The target is a bacterial metal-binding protein: MEPPKELEGHRFVGDKRIQRVHDLDSCAHEDVIGGICTSRSYATFGPDELREARNRGYKPAACCS

The starting binder is a nanobody of 116 residues: QVQLVESGGGLVRTGGSLRLSCAASGSLSGMRARKWYRQAPGLQREWIATINIHGKAGYASSVEGRFTGSRENEETVYLYLNNLEPEDTAVYYCEVRDYEVKKAYWGQGTQVTVSS

Predicted complex (target, then binder):
Amino acid sequence: MEPPKELEGHRFVGDKRIQRVHDLDSCAHEDVIGGICTSRSYATFGPDELREARNRGYKPAACCS
Amino acid sequence: QVQLVESGGGLVRTGGSLRLSCAASGSLSGMRARKWYRQAPGLQREWIATINIHGKAGYASSVEGRFTGSRENEETVYLYLNNLEPEDTAVYYCEVRDYEVKKAYWGQGTQVTVSS
């Protein structure tokens, strides 16, 4: 099983390189998510909510709509 | 606890088509994205498609244009496999992540075999 294990239990994943947040229930592009994890420039959120990501300056990624 | 069951696999000839189903039994905490992976013998499991909560699908480049994902409801999604090639021979798995209980669930897989 090769989904990124570091993201298990996290719905929202921030791409620090461009300050965009992906909702993994809305994002249909696992390859993009995998690239974020490979870059090692990602964030997770506690609480795991879009509001928290926005409070940290992340905007929703276009591919998650 | 949620159990996923894949079905619809089988033996088809090159150029053939199959419809795979992935049904959840039990209670998810809500509408969740559903992911499809496959694993050929001796290879790593590869992501091939995701169907999001709105029924929109994204695909790996290796299958885009040939495979179509769709959602029936919260519990059940499909993957239509068209124009199959021998390289598509694999066990096909579905996965769902339920973020409220912080668990990932996998099915046991369904075998797809494409003969030349």

The site consists mostly of target loops, including M1 to P4, E8 to R11 and L24 to H29, followed by the helical E30 and D31. Several of its side chains are acidic. Numbering is sequential along each chain, with no antibody scheme. All structures and binding effects here come from computation, and none has been measured.

## Position 32

Q: What happens when R32G removes a CDR1 side chain?

A: It is expected to hurt greatly. Binder R32 forms a salt bridge with target D25, despite lying near the target's positive R11. Glycine cannot make that bridge, and the mutant has no reliable placement.

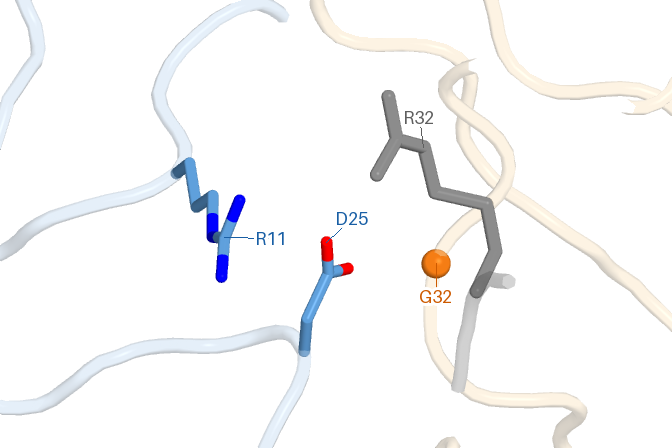
R32G beside target R11 and D25, with the old side chain gray, the new residue orange and target residues blue. Here and below, any dashes link polar atoms that lie close in one sampled model; only those that persist from model to model count as bonds in the text.

## Positions 33, 53 and 97

Q: How do A33M, I53L and R97W fare together?

A: They score far below the start. Originally, binder A33 and I53 hydrogen-bond through their backbones to target D25, while binder R97 rests against target E8. No dependable complex emerges, and no single substitution can be blamed.

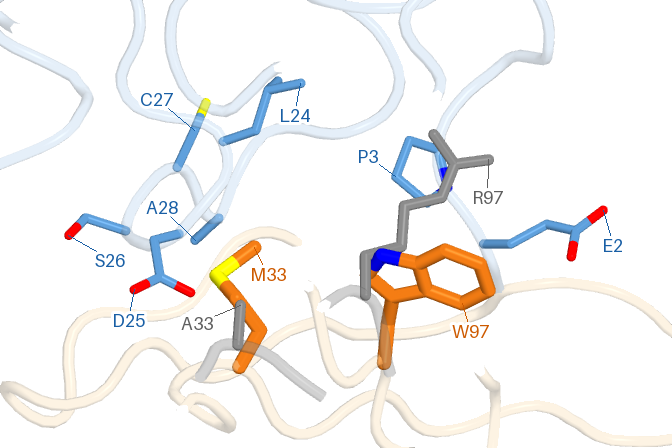
R97W and A33M with target E2, P3 and L24 to A28.

## Position 50

Q: What does T50R do in CDR2?

A: It brings a predicted loss. Binder T50 sits against target A28. Arginine may be too long for that spot, though the mutant's placement is uncertain.

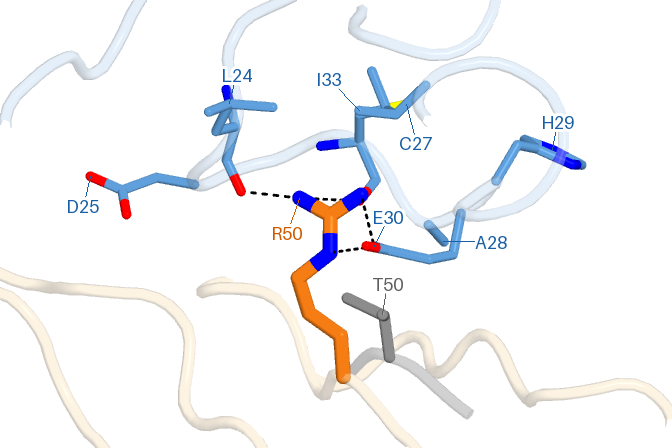
T50R near target D25, A28 and E30.

## Position 53

Q: What about I53L alone?

A: It scores above the start and is carried forward. Leucine keeps the backbone hydrogen bond and packing with target D25, and also touches target S26. Moving the side chain's branch point may improve the fit.

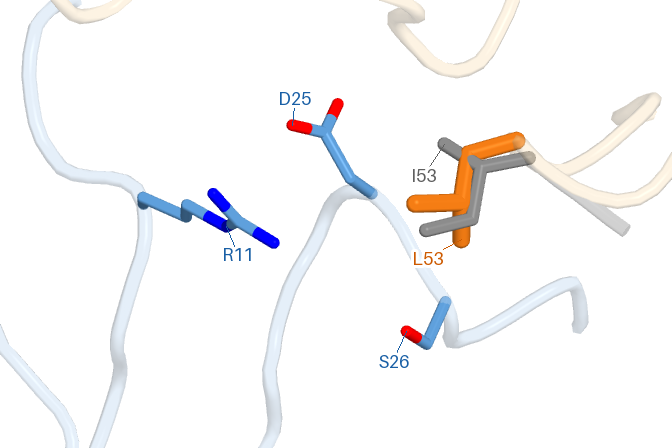
I53L with target R11, D25 and S26.

## Position 104

Q: How does A104R in CDR3 compare with the best design so far?

A: It scores below it. Alanine contacts target E8 through packing and a backbone hydrogen bond, whereas arginine forms a salt bridge with target E2. The binder also loses hydrogen bonds to target E2 and P4 and packing against target H29, which may outweigh the new bridge.

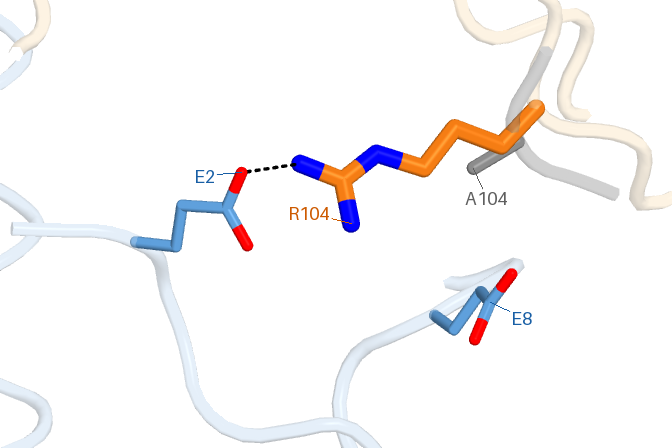
A104R with target E2 and E8.

## Positions 32, 35 and 97

Q: What follows from combining R32K, K35Y and R97L?

A: A large predicted loss follows. Binder R32 and K35 form salt bridges with target D25 and E30, and binder R97 now hydrogen-bonds to the backbone of target P4. The mutant has no trustworthy binding geometry, and the three effects cannot be separated.

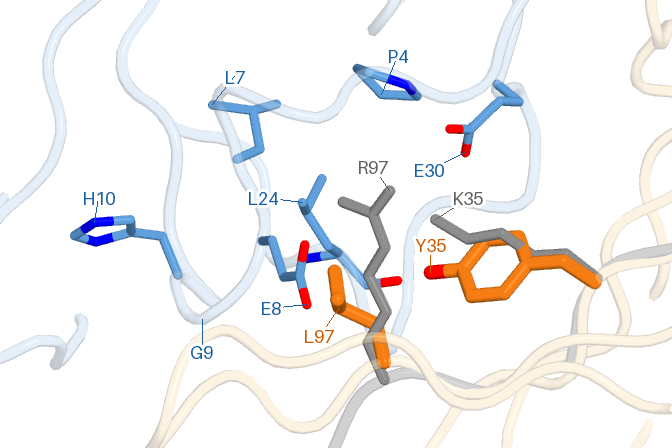
R97L and K35Y laid onto the earlier design's pose, near target P4, L24 and E30.

## Position 35

Q: Does K35R, exchanging one positive residue for another, matter?

A: It is expected to help, and joins L53 in the best design so far. Arginine retains lysine's salt bridge with target E30 and adds a hydrogen bond to the backbone of target L24, plausibly because its broad guanidinium group can serve both partners. Binder R97 switches from target P4 to a salt bridge with E30, while binder A104 loses its hold on target E8.

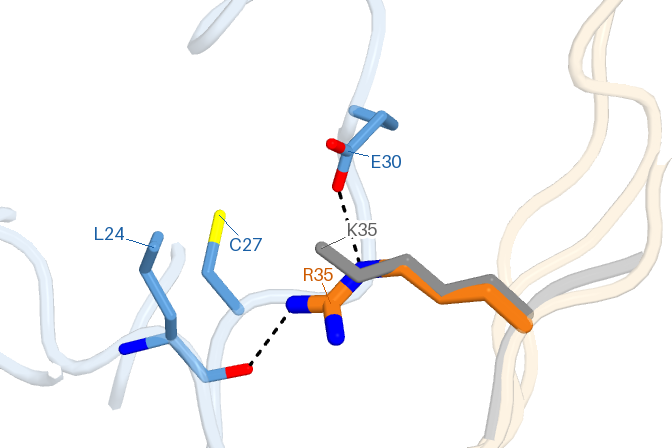
K35R with target L24, C27 and E30.

## Position 32

Q: What does an aromatic ring do in R32Y?

A: The mutant scores far below the best design so far. Tyrosine lies against target D25, as arginine does, but forms no salt bridge. Packing alone appears insufficient here.

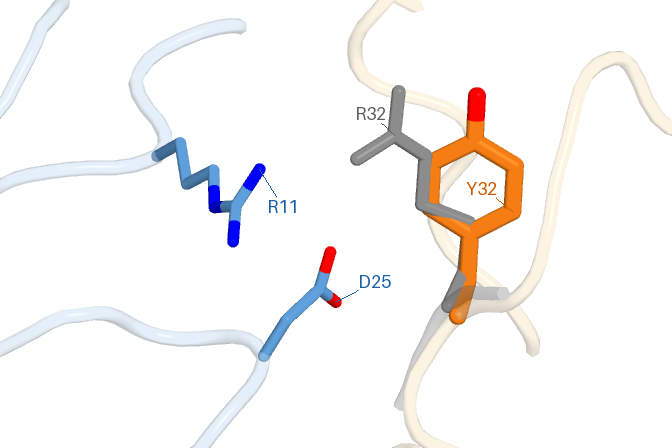
R32Y beside target R11 and D25.

## Positions 57, 97 and 104

Q: Where do A57W, R97H and A104R take the design?

A: They give a predicted gain, and all three are kept. Binder position 97 trades its salt bridge with target E30 for packing against E8 and a hydrogen bond to the G9 backbone. Where alanine only grazed target E8, binder R104 lies against target P3 and E8 and hydrogen-bonds to the P4 backbone. Binder W57, like alanine, hardly reaches target A28. Elsewhere, binder R32 and L53 lose packing against target D25 and S26, respectively.

Since A104R alone was a predicted loss, its effect may depend on its neighbors, but no one substitution can take the credit.

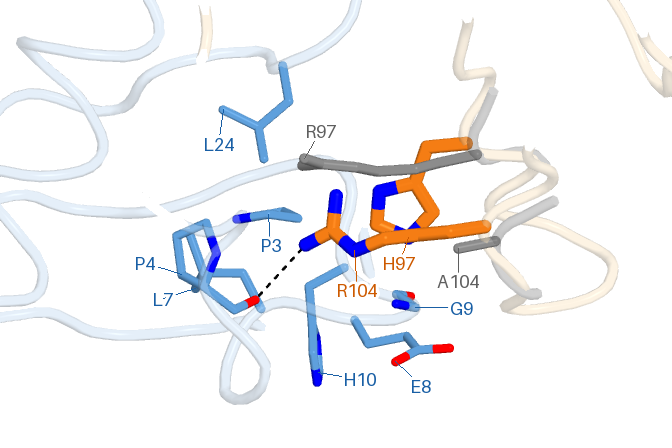
R97H and A104R with target P3, P4, E8 and G9.

## Position 99

Q: How does Y99D affect the design?

A: It is expected to hurt badly. Binder Y99 spreads across target H10, R11 and D25, whereas the mutant cannot be placed with confidence. Aspartate removes the ring's broad surface and may repel D25.

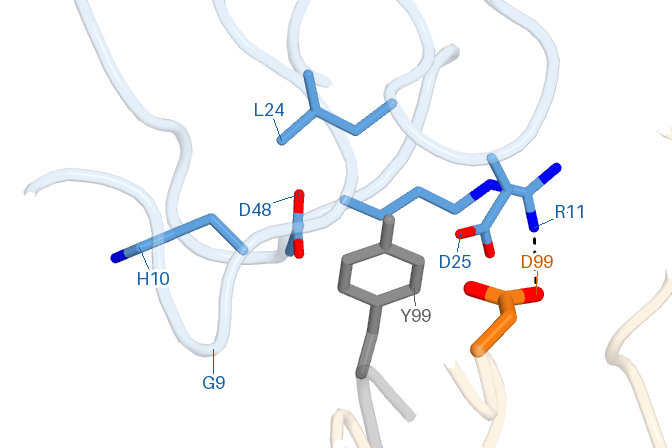
Y99D near target H10, R11 and D25.

## Positions 32, 50 and 102

Q: What comes of R32N, T50S and K102R together?

A: The predicted loss is large. Binder S50 and R102 preserve the contacts with target A28 and G9, but N32 finds no stable partner. Target D25 loses its salt bridge and its hydrogen bond from binder A33, though it gains one from binder Y99. R32N is the likely cause, but is not isolated.

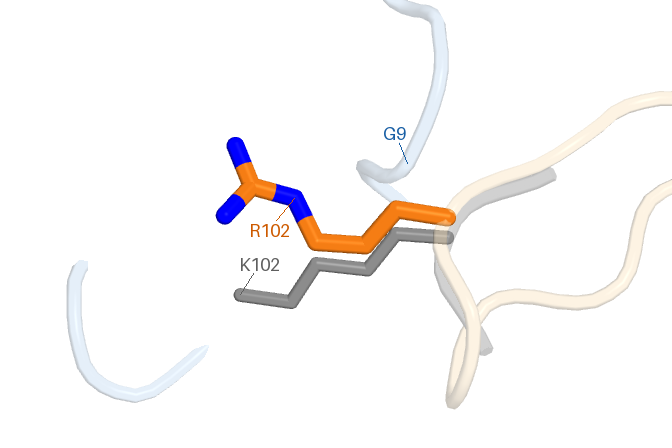
K102R beside target G9.

## Position 58

Q: What happens when G58L adds a side chain in CDR2?

A: It scores far below the best design so far. Glycine only brushes target A28 and H29, and leucine makes no lasting contact. The contacts do not explain so large a drop.

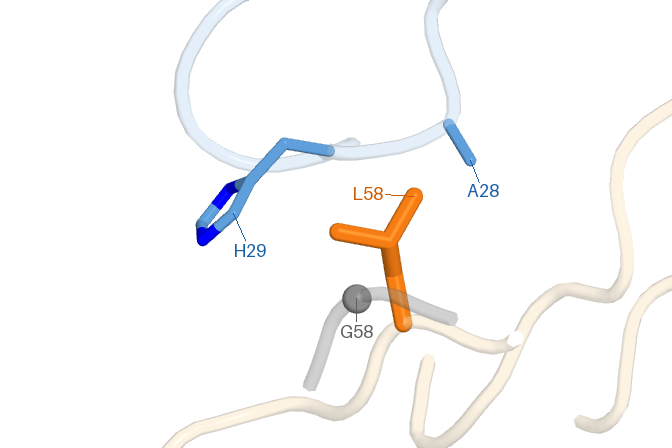
G58L with target A28 and H29.

## Position 35

Q: What is the effect of R35S?

A: This substitution is expected to hurt severely. Binder R35 links target E30 and the L24 backbone. Serine is neutral and probably too short to do so, and the mutant's position on the target is unresolved.

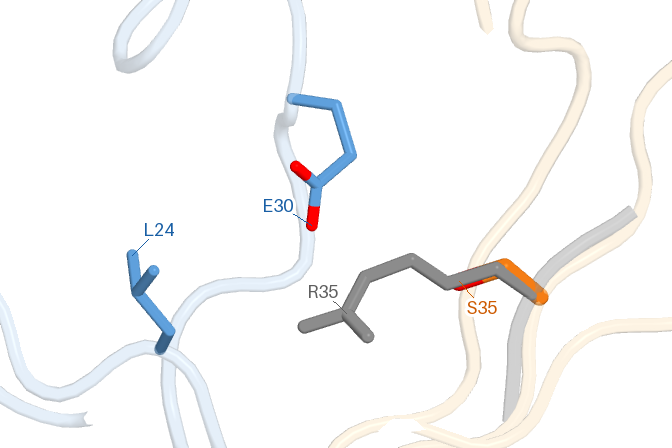
R35S laid onto the earlier design's pose, with target L24 and E30.

## Position 53

Q: What if L53I restores the starting residue?

A: It scores about the same, so leucine stays. Both residues make the same backbone hydrogen bond and packing with target D25. Leucine's extra contact with target S26 has already gone, which may explain why its earlier advantage disappears.

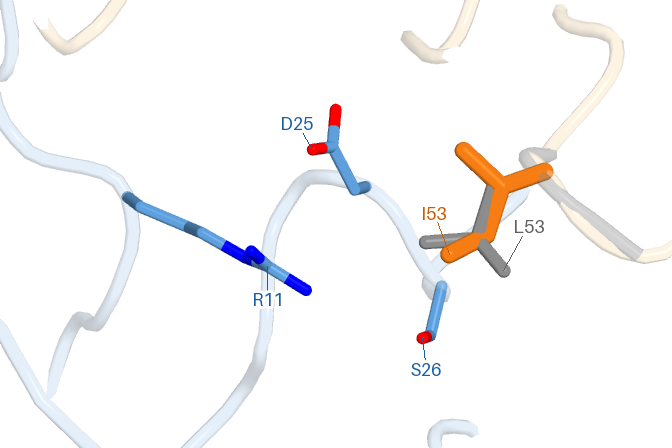
L53I with target R11, D25 and S26.

## Position 58

Q: How does a positive charge fare in G58R?

A: It produces a large predicted loss. Unlike glycine, arginine reaches target L24, but binder Q44 and R45 lose contacts with target E2, and binder W47 leaves target H29. The new contact seems to come at the framework's expense.

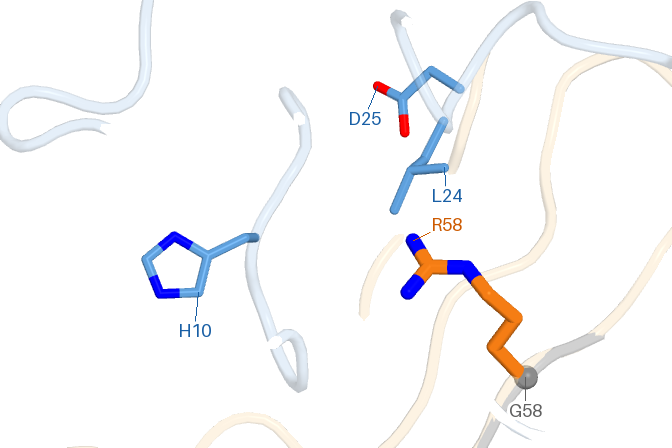
G58R with target H10, L24 and D25, the old binder laid onto the new pose.

## Position 58

Q: And the smaller change G58S?

A: It scores far below the best design so far. The binder shifts, and serine hydrogen-bonds to the backbone of target M1. Binder R35 abandons target E30 for D25, and binder R32 loses its salt bridge. With leucine, arginine and serine all disfavored, this position may need glycine's small size or backbone freedom.

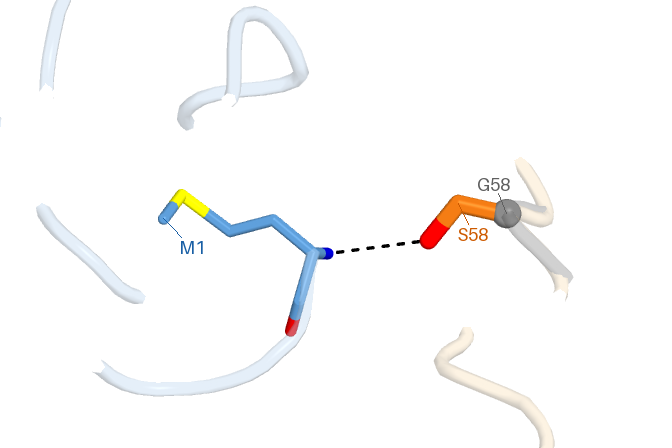
G58S with target M1, the old binder laid onto the new pose.

## Position 32

Q: What does the hydrophobic substitution R32I do?

A: It is expected to hurt greatly. Isoleucine cannot replace arginine's salt bridge with target D25, and no convincing complex is predicted. That charge pair again appears important.

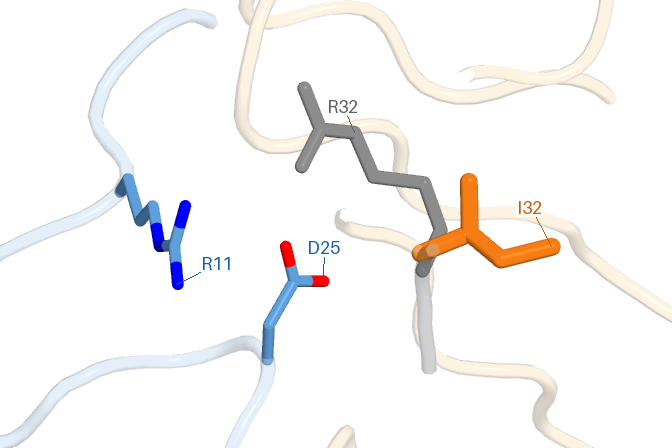
R32I laid onto the earlier design's pose, beside target R11 and D25.

## The resulting design

The best design overall carries K35R, I53L, A57W, R97H and A104R. It scores far above the start, and its interface is predicted with confidence.

Its sequence is: QVQLVESGGGLVRTGGSLRLSCAASGSLSGMRARRWYRQAPGLQREWIATINLHGKWGYASSVEGRFTGSRENEETVYLYLNNLEPEDTAVYYCEVHDYEVKKRYWGQGTQVTVSS

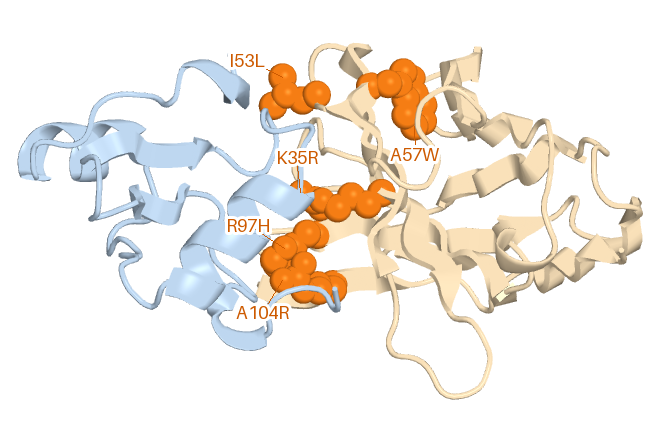
The final complex, with the target pale blue, the binder pale orange and side chains that differ from the start as orange spheres.

## What this target wants

The predictions favor arginines at binder positions 32 and 35, paired with target D25 and E30. Around D25, they favor retaining the backbone hydrogen bonds from binder A33 and position 53, where leucine or isoleucine serves, and the ring of binder Y99.

Binder H97 and R104, favored as a set with W57, supply hydrogen bonds to the target backbone at G9 and P4. The framework also contributes, although these contacts are untested by substitution: binder Y37 and W106 meet target P3, Q44 and R45 meet target E2, and W47 covers target H29 to D31.

The predictions disfavor neutral replacements at binder positions 32 and 35, aspartate at 99, arginine at 50 and every tested replacement for G58. Even on this acidic site, added positive charge appears useful only where it fits without displacing the surrounding contacts.